Reshaping a nanobody against a PepSY-like protein from Pedobacter

The starting design is a nanobody that uses all three CDR loops and part of its framework to sit against a helix and neighbouring loop of a PepSY-like beta-lactamase inhibitor from Pedobacter. All structures and outcomes here come from computation, not from experiment.

Target, possibly one domain of the protein: MKKIILSAAFFAIAGLTTVNANEIKSNPIIVAVQDSTTKTPVELKDLPDPVKATLASEKYKVWTPTAAFLVTKADKTQYYHVDVKKEEELSSLKITKDGTVIE

Starting nanobody: DVQLVESGGGLVQPGGSLRLSCAASESIAGSIWFAWYRQGPGEQRELVAVIFSDGGIIYADSVKGRFTISRDNAKNMVYLLMSNLRPEDTAVYYCNRPGPTPWGQGTQVTVSS

Structure prediction before any mutation:
């Protein structure tokens, strides 16, 4: 393991739900946080209509969407992470299902 | 770069119809969507309709049921059929696509009795 304050350098996508005392003999201490953010790929065509409308709005149309993910935070709140490109410039947007850009 | 030319606007009475055309200088098959926008006097340019390459379509609530967007990849054309026009539809209409494609001059639609 990299360090005691274990960042999200994870193990394995898995394993977050099964921490107990017997399992810990060689395990890092804090992974028991159970605070995991997941990213699930979403096809651009399957994005919610409000998200698609935001991406097509005048403000954002200059960015070409290249990939999208549904992000589920540990508290179960969700947003869409959309990778975008403008010529050679790469960036991303975080958009709620109702089309509001949060970053 | 792709150039987009809007046409088909004009003066029409309330309840009338118009078909707008958007001609692209290059193939449109590679664009994941095309959209129509409009800008009324003193207003910001707003999204009206979007058509995706997979056939998905989105309309602004204000035009749902009255406007129809379509595309013809073979002719490099995108269309907006506007029906049951109202005075509040008066605007310059523009088409565009993802990325830095410049805005065309637009086509004026005026709905007036």
């Amino acid at each position: 393991m990299k360090k005691i304050i274990l960042s999200a350098a994870f193990f394995a996508i898995a394993g977050l739900t099964t921490v107990n005392a017997n399992e810990i003999k060689s395990n890092p201490i804090i992974v028991a946080v159970q605070d995991s953010t997941t990213k699930t790929p979403v096809e651009l065509k399957d994005l919610p209509d409000p998200v698609k409308a935001t991406l097509a709005s005048e403000k954002y149309k200059v960015w070409t969407p290249t990939a999208a993910f549904l992000v589920t935070k540990a508290d179960k709140t969700q947003y869409y992470h959309v990778d975008v490109k403008k010529e050679e410039e790469l960036s991303s947007l975080k958009i709620t299902k109702d089309g509001t850009v949060i970053e | 770069d792709v150039q987009l030319v809007e046409s088909g606007g004009g003066l029409v009475q309330p309840g009338g119809s118009l078909r707008l055309s958007c001609a692209a200088s290059e193939s449109i098959a590679g664009s994941i969507w095309f959209a129509w926008y409009r800008q009324g006097p003193g207003e910001q340019r707003e999204l009206v309709a979007v058509i995706f390459s997979d056939g998905g379509i989105i309309y602004a609530d204000s035009v749902k049921g009255r406007f129809t967007i379509s595309r013809d990849n073979a002719k490099n054309m995108v269309y907006l059929l506007m029906s049951n026009l109202r005075p509040e539809d008066t605007a310059v209409y523009y088409c565009n696509r993802p990325g830095p494609t410049p805005w065309g001059q637009g086509t004026q639609v005026t709905v007036s009795s």

Numbering is sequential along each chain, not by an antibody scheme. The binder's CDR2 lies along the target helix at Asp49, Lys52 and Ala56, while CDR1 reaches target Ala56, Lys61 and Pro65. CDR3 hydrogen-bonds through its backbone to target Lys61. In the framework, Tyr37 bonds to the backbone of target Ala56, and Arg45 forms a salt bridge with target Glu58. Each round makes changes to the binder on the template, the best design so far.

Round 1 makes R97L and P98R in CDR3, where the Arg97 backbone bonds to target Lys61 and Pro98 rests on target Thr64. Predicted binding is reduced. Leu97 keeps the backbone bond and Arg98 adds a hydrogen bond to Thr64, but binder Ile32 leaves target Pro65. Losing the proline's rigidity may cost more than the new bond returns.

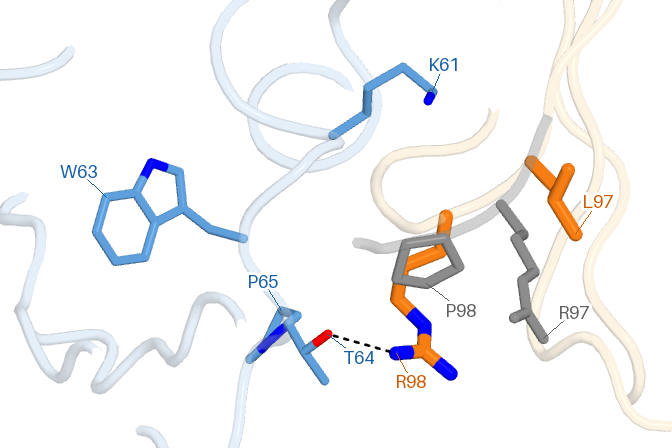
R97L and P98R near target Lys61 and Thr64, with old side chains gray, new ones orange and target residues blue. Each close-up shows one of several predicted models, with close polar atoms joined by dashes; the discussion ignores those that don't recur across predictions.

Round 2 pairs F52M with P100L. Binder Phe52 lies against target Lys52, and Pro100 grazes target Val62 and Glu87. The result is a large predicted loss. Met52 still meets the lysine, but Leu100 finds no steady partner and binder Val50 loses target Ala56. Both new residues are more flexible, which may loosen the fit.

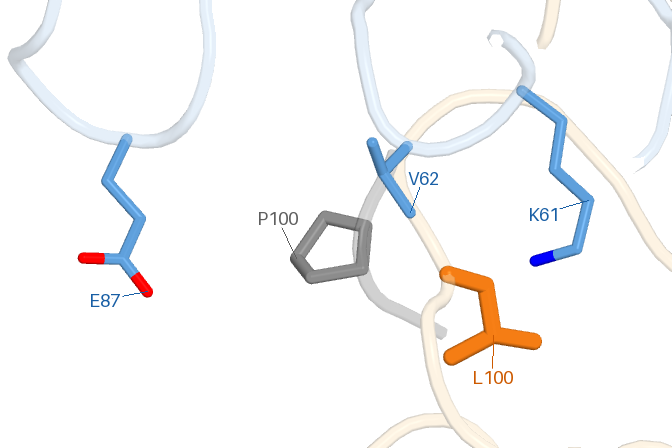
P100L beside target Lys61, Val62 and Glu87.

In round 3, W33I replaces the CDR1 tryptophan covering target Ala56 and Lys61, and F52Y adds a hydroxyl to the ring on target Lys52. This is expected to hurt badly. No reliable binding arrangement emerges, so the contacts cannot say which change is responsible.

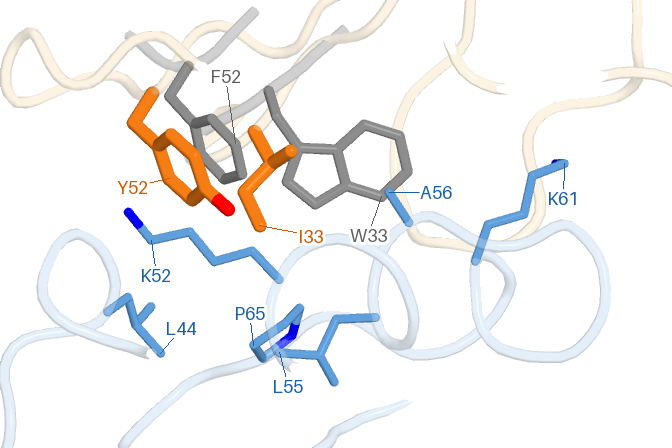
W33I and F52Y with target Lys52, Leu55, Ala56 and Lys61.

Round 4 tries N96Y and P98S, at CDR3 residues touching target Lys61 and Thr64 respectively. Predicted binding falls sharply, and the nanobody cannot be placed with confidence. Extra bulk and a freer backbone could each disturb this loop.

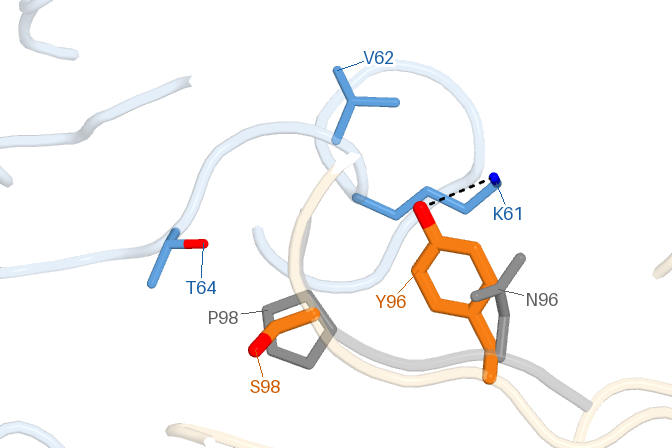
N96Y and P98S near target Lys61, Val62 and Thr64.

Round 5 brings D54E and G56T to CDR2, where Asp54 only brushes target Lys45 and Gly56 has no steady contact. Predicted binding is improved, and this becomes the template. Glu54 lies against Lys45 and forms a salt bridge with target Lys52, to which Thr56 also hydrogen-bonds. The longer acid and the new hydroxyl plausibly suit these lysines, though their shares cannot be separated.

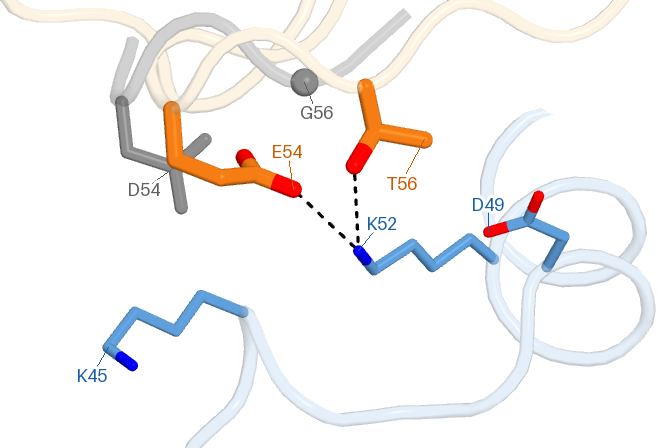
D54E and G56T with target Lys45, Asp49 and Lys52.

Round 6 applies E54D and T56V to those same residues, which engage target Lys45 and Lys52. A large predicted loss follows. Asp54 hardly reaches Lys45, Val56 only skims target Asp49 and Lys52, and both the salt bridge and the hydrogen bond vanish. Aspartate keeps the charge and valine the shape, so reach and polarity probably matter here.

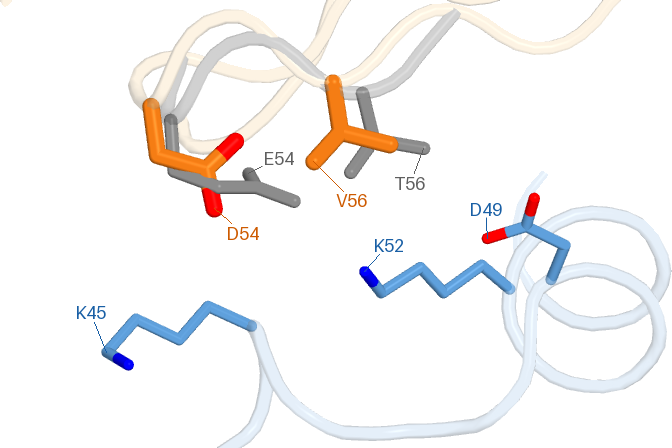
E54D and T56V facing target Lys45, Asp49 and Lys52.

Round 7 combines W33F, at the ring over target Ala56 and Lys61, with T56V, at the threonine bonded to target Lys52. Predicted binding is essentially unchanged, and the template stays. Phe33 trades Lys61 for target Leu55, and Val56 cannot make the hydrogen bond. Binder Arg45 loses its salt bridge, and binder Leu47 leaves target Ala53. The new hydrophobic contact may offset these losses.

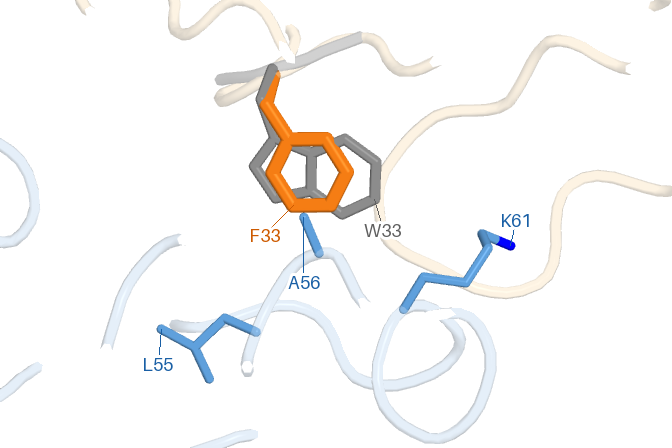
W33F against target Leu55, Ala56 and Lys61.

Round 8 introduces P98F and G99S. Binder Pro98 sits on target Thr64, and the Gly99 backbone bonds to target Lys61. The pair is expected to hurt greatly, and the modelled complex becomes uncertain. Proline and glycine may together set a turn that other residues adopt poorly.

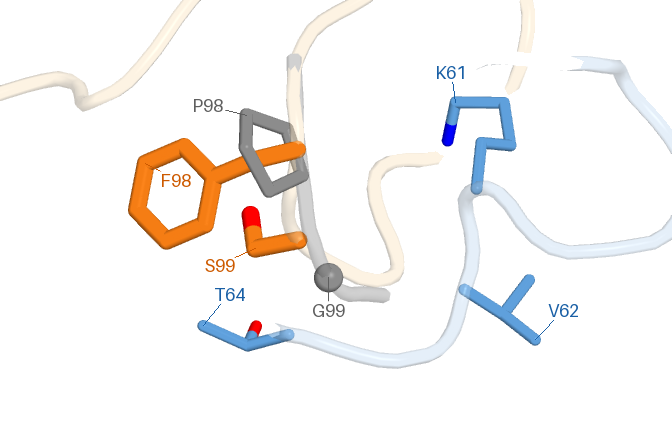
P98F and G99S near target Lys61, Val62 and Thr64.

In round 9, T56V removes the hydroxyl bonded to target Lys52, while N96H alters the asparagine against target Lys61. Predicted binding is much reduced, with no dependable placement. Since T56V was tolerated alongside W33F, suspicion falls on the histidine, without proof.

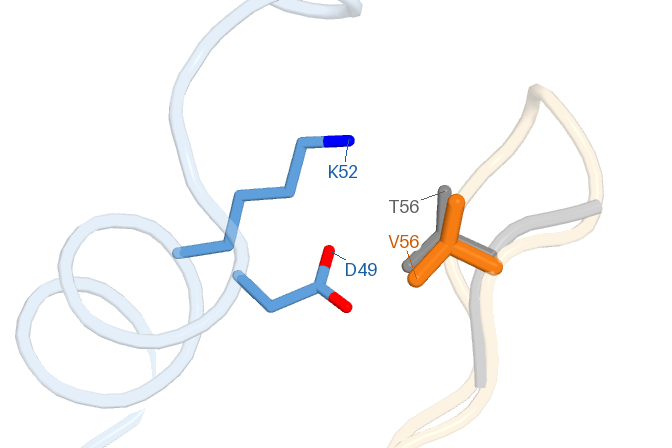
T56V beside target Asp49 and Lys52.

Round 10 makes F52H and P98K, at residues resting on target Lys52 and Thr64 respectively. The predicted loss is large, and no convincing complex forms. Histidine offers less hydrophobic surface than phenylalanine, and the new lysine brings positive charge near target Lys61; either could contribute.

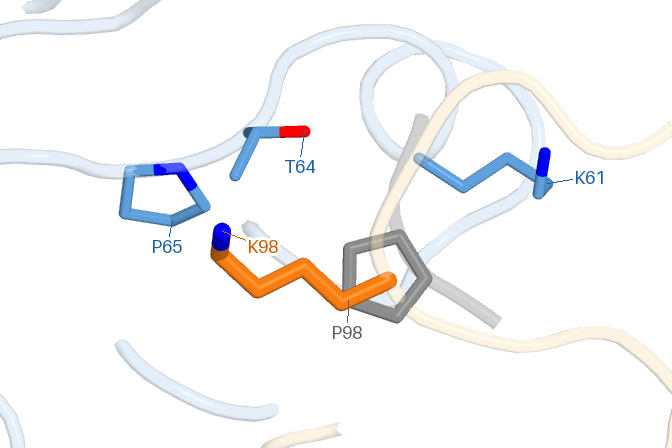
P98K laid onto the earlier design's pose, with target Lys61, Thr64 and Pro65.

Round 11 tests F52K and I58H. Both original side chains lie on target Lys52, and Ile58 also touches target Asp49. Predicted binding drops steeply, leaving the nanobody's position unsettled. A lysine facing a lysine probably repels, and both changes remove hydrophobic cover.

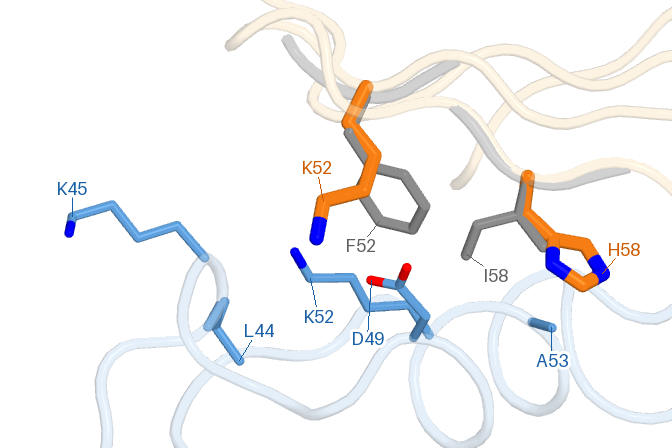
F52K and I58H laid onto the earlier design's pose, with target Asp49, Lys52 and Ala53.

Round 12 makes I32L and W33F in CDR1, where Ile32 touches target Pro65 and Trp33 covers target Ala56 and Lys61. This is expected to help, and the variant takes over as the template. Leu32 keeps Pro65, while Phe33 holds both old partners and adds target Leu55. Binder Thr56 also settles against target Lys52. The smaller ring may seat better on the helix, although leucine's contribution is not isolated.

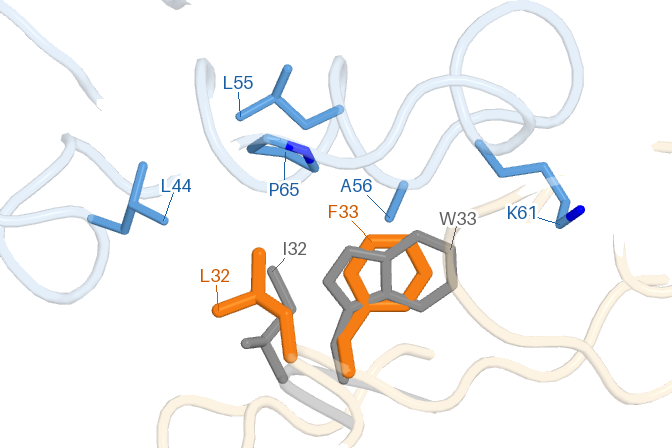
I32L and W33F with target Leu44, Leu55, Ala56, Lys61 and Pro65.

Round 13 couples F52T, at the ring on target Lys52, with P100N, at the proline skimming target Val62 and Glu87. It gives a large predicted loss and no trustworthy arrangement. Threonine may be too small to replace the ring, but the proline's removal confounds that reading.

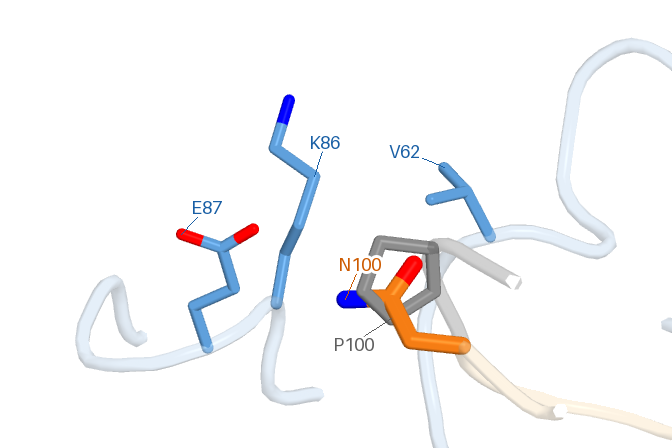
P100N near target Val62, Lys86 and Glu87.

Round 14 tries T56Y and T101D. Binder Thr56 bonds to and leans on target Lys52, while Thr101 just brushes target Lys61. Predicted binding is greatly reduced. Tyr56 touches Lys52 but hydrogen-bonds to target Asp49 instead, and Asp101 remains peripheral. Binder Pro100 gains target Glu87, while binder Tyr37 loses target Glu58. These exchanges do not readily explain so large a drop.

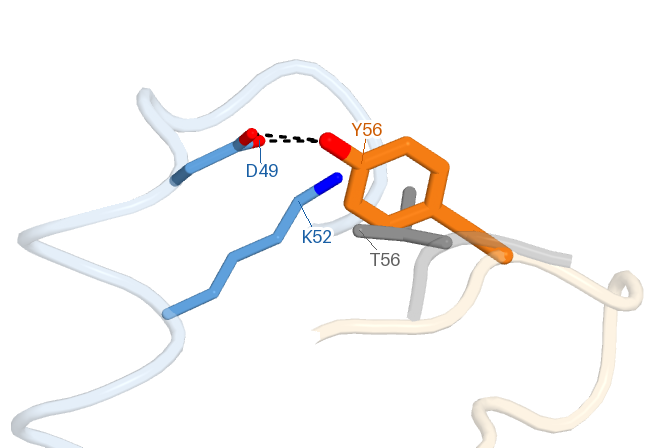
T56Y with target Asp49 and Lys52.

In round 15, L32V shortens the residue on target Pro65, and F52L replaces the ring on target Lys52. Together they are expected to hurt severely. Val32 scarcely reaches the target. Leu52 still touches the lysine, but binder Glu54 and Thr56 lose their bonds to it, and binder Tyr37 leaves target Glu58. The ring may help hold the lysine in place for its polar partners.

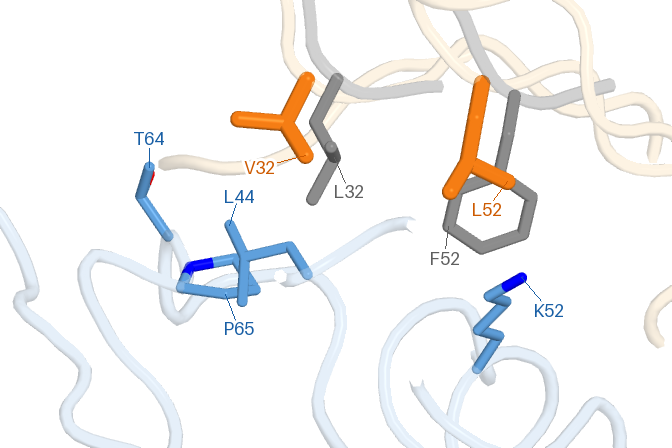
L32V and F52L with target Leu44, Lys52, Thr64 and Pro65.

Round 16 makes R97Y, where the binder's backbone bonds to target Lys61, and P100R, at the proline near target Val62 and Glu87. The outcome is a predicted loss. Tyr97 gives up the bond and the Arg100 backbone makes one to Lys61, suggesting that the loop shifts to a less favorable fit.

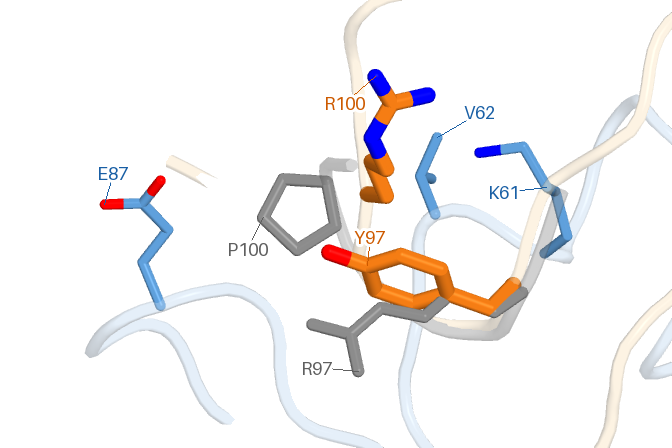
R97Y and P100R near target Lys61, Val62 and Glu87.

Round 17 pairs F34M, at a CDR1 residue with no steady target contact, with F52W, at the ring on target Lys52. The predicted gain makes this the template. Trp52 keeps the lysine and extends to target Leu55, so its broader face is the likelier cause. Met34 stays out of contact, though an indirect effect is possible.

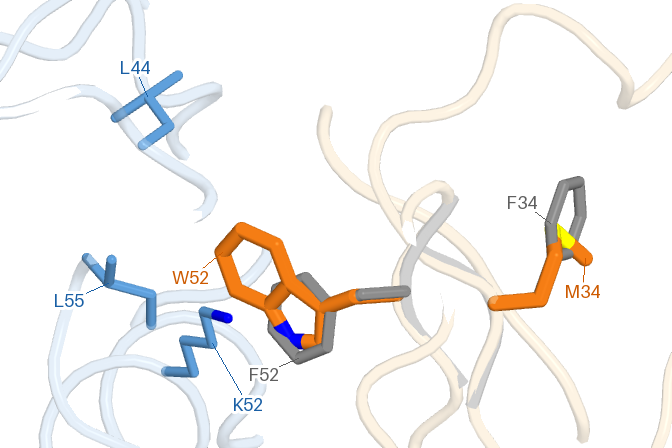
F34M and F52W with target Leu44, Lys52 and Leu55.

That design is the best overall, carrying I32L, W33F, F34M, F52W, D54E and G56T. Its modelled interface is confident, and its predicted binding is far better than the starting design's.

Final nanobody: DVQLVESGGGLVQPGGSLRLSCAASESIAGSLFMAWYRQGPGEQRELVAVIWSEGTIIYADSVKGRFTISRDNAKNMVYLLMSNLRPEDTAVYYCNRPGPTPWGQGTQVTVSS

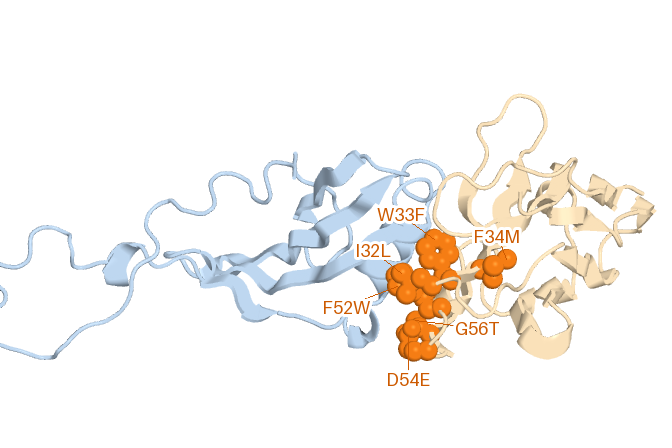
The final complex, target pale blue and binder pale orange, with side chains that differ from the start as orange spheres.

The predictions favor a binder that surrounds target Lys52, with a large hydrophobic ring at binder position 52, a long acid at 54, a small hydroxyl-bearing residue at 56 and isoleucine at 58. They favor hydrophobic cover for target Leu55 and Ala56, supplied by Phe33, Trp52, Leu47 and Val50, with Leu32 reaching target Leu44 and Pro65. Framework Tyr37, Arg45 and Trp103 gather around target Glu58, and CDR3 is best left with Asn96, Pro98, Gly99 and Pro100, presenting its backbone to target Lys61. They disfavor smaller or more polar residues at binder position 52, bulk at 96 and replacement of the CDR3 prolines, although every one of those changes was tested only alongside another.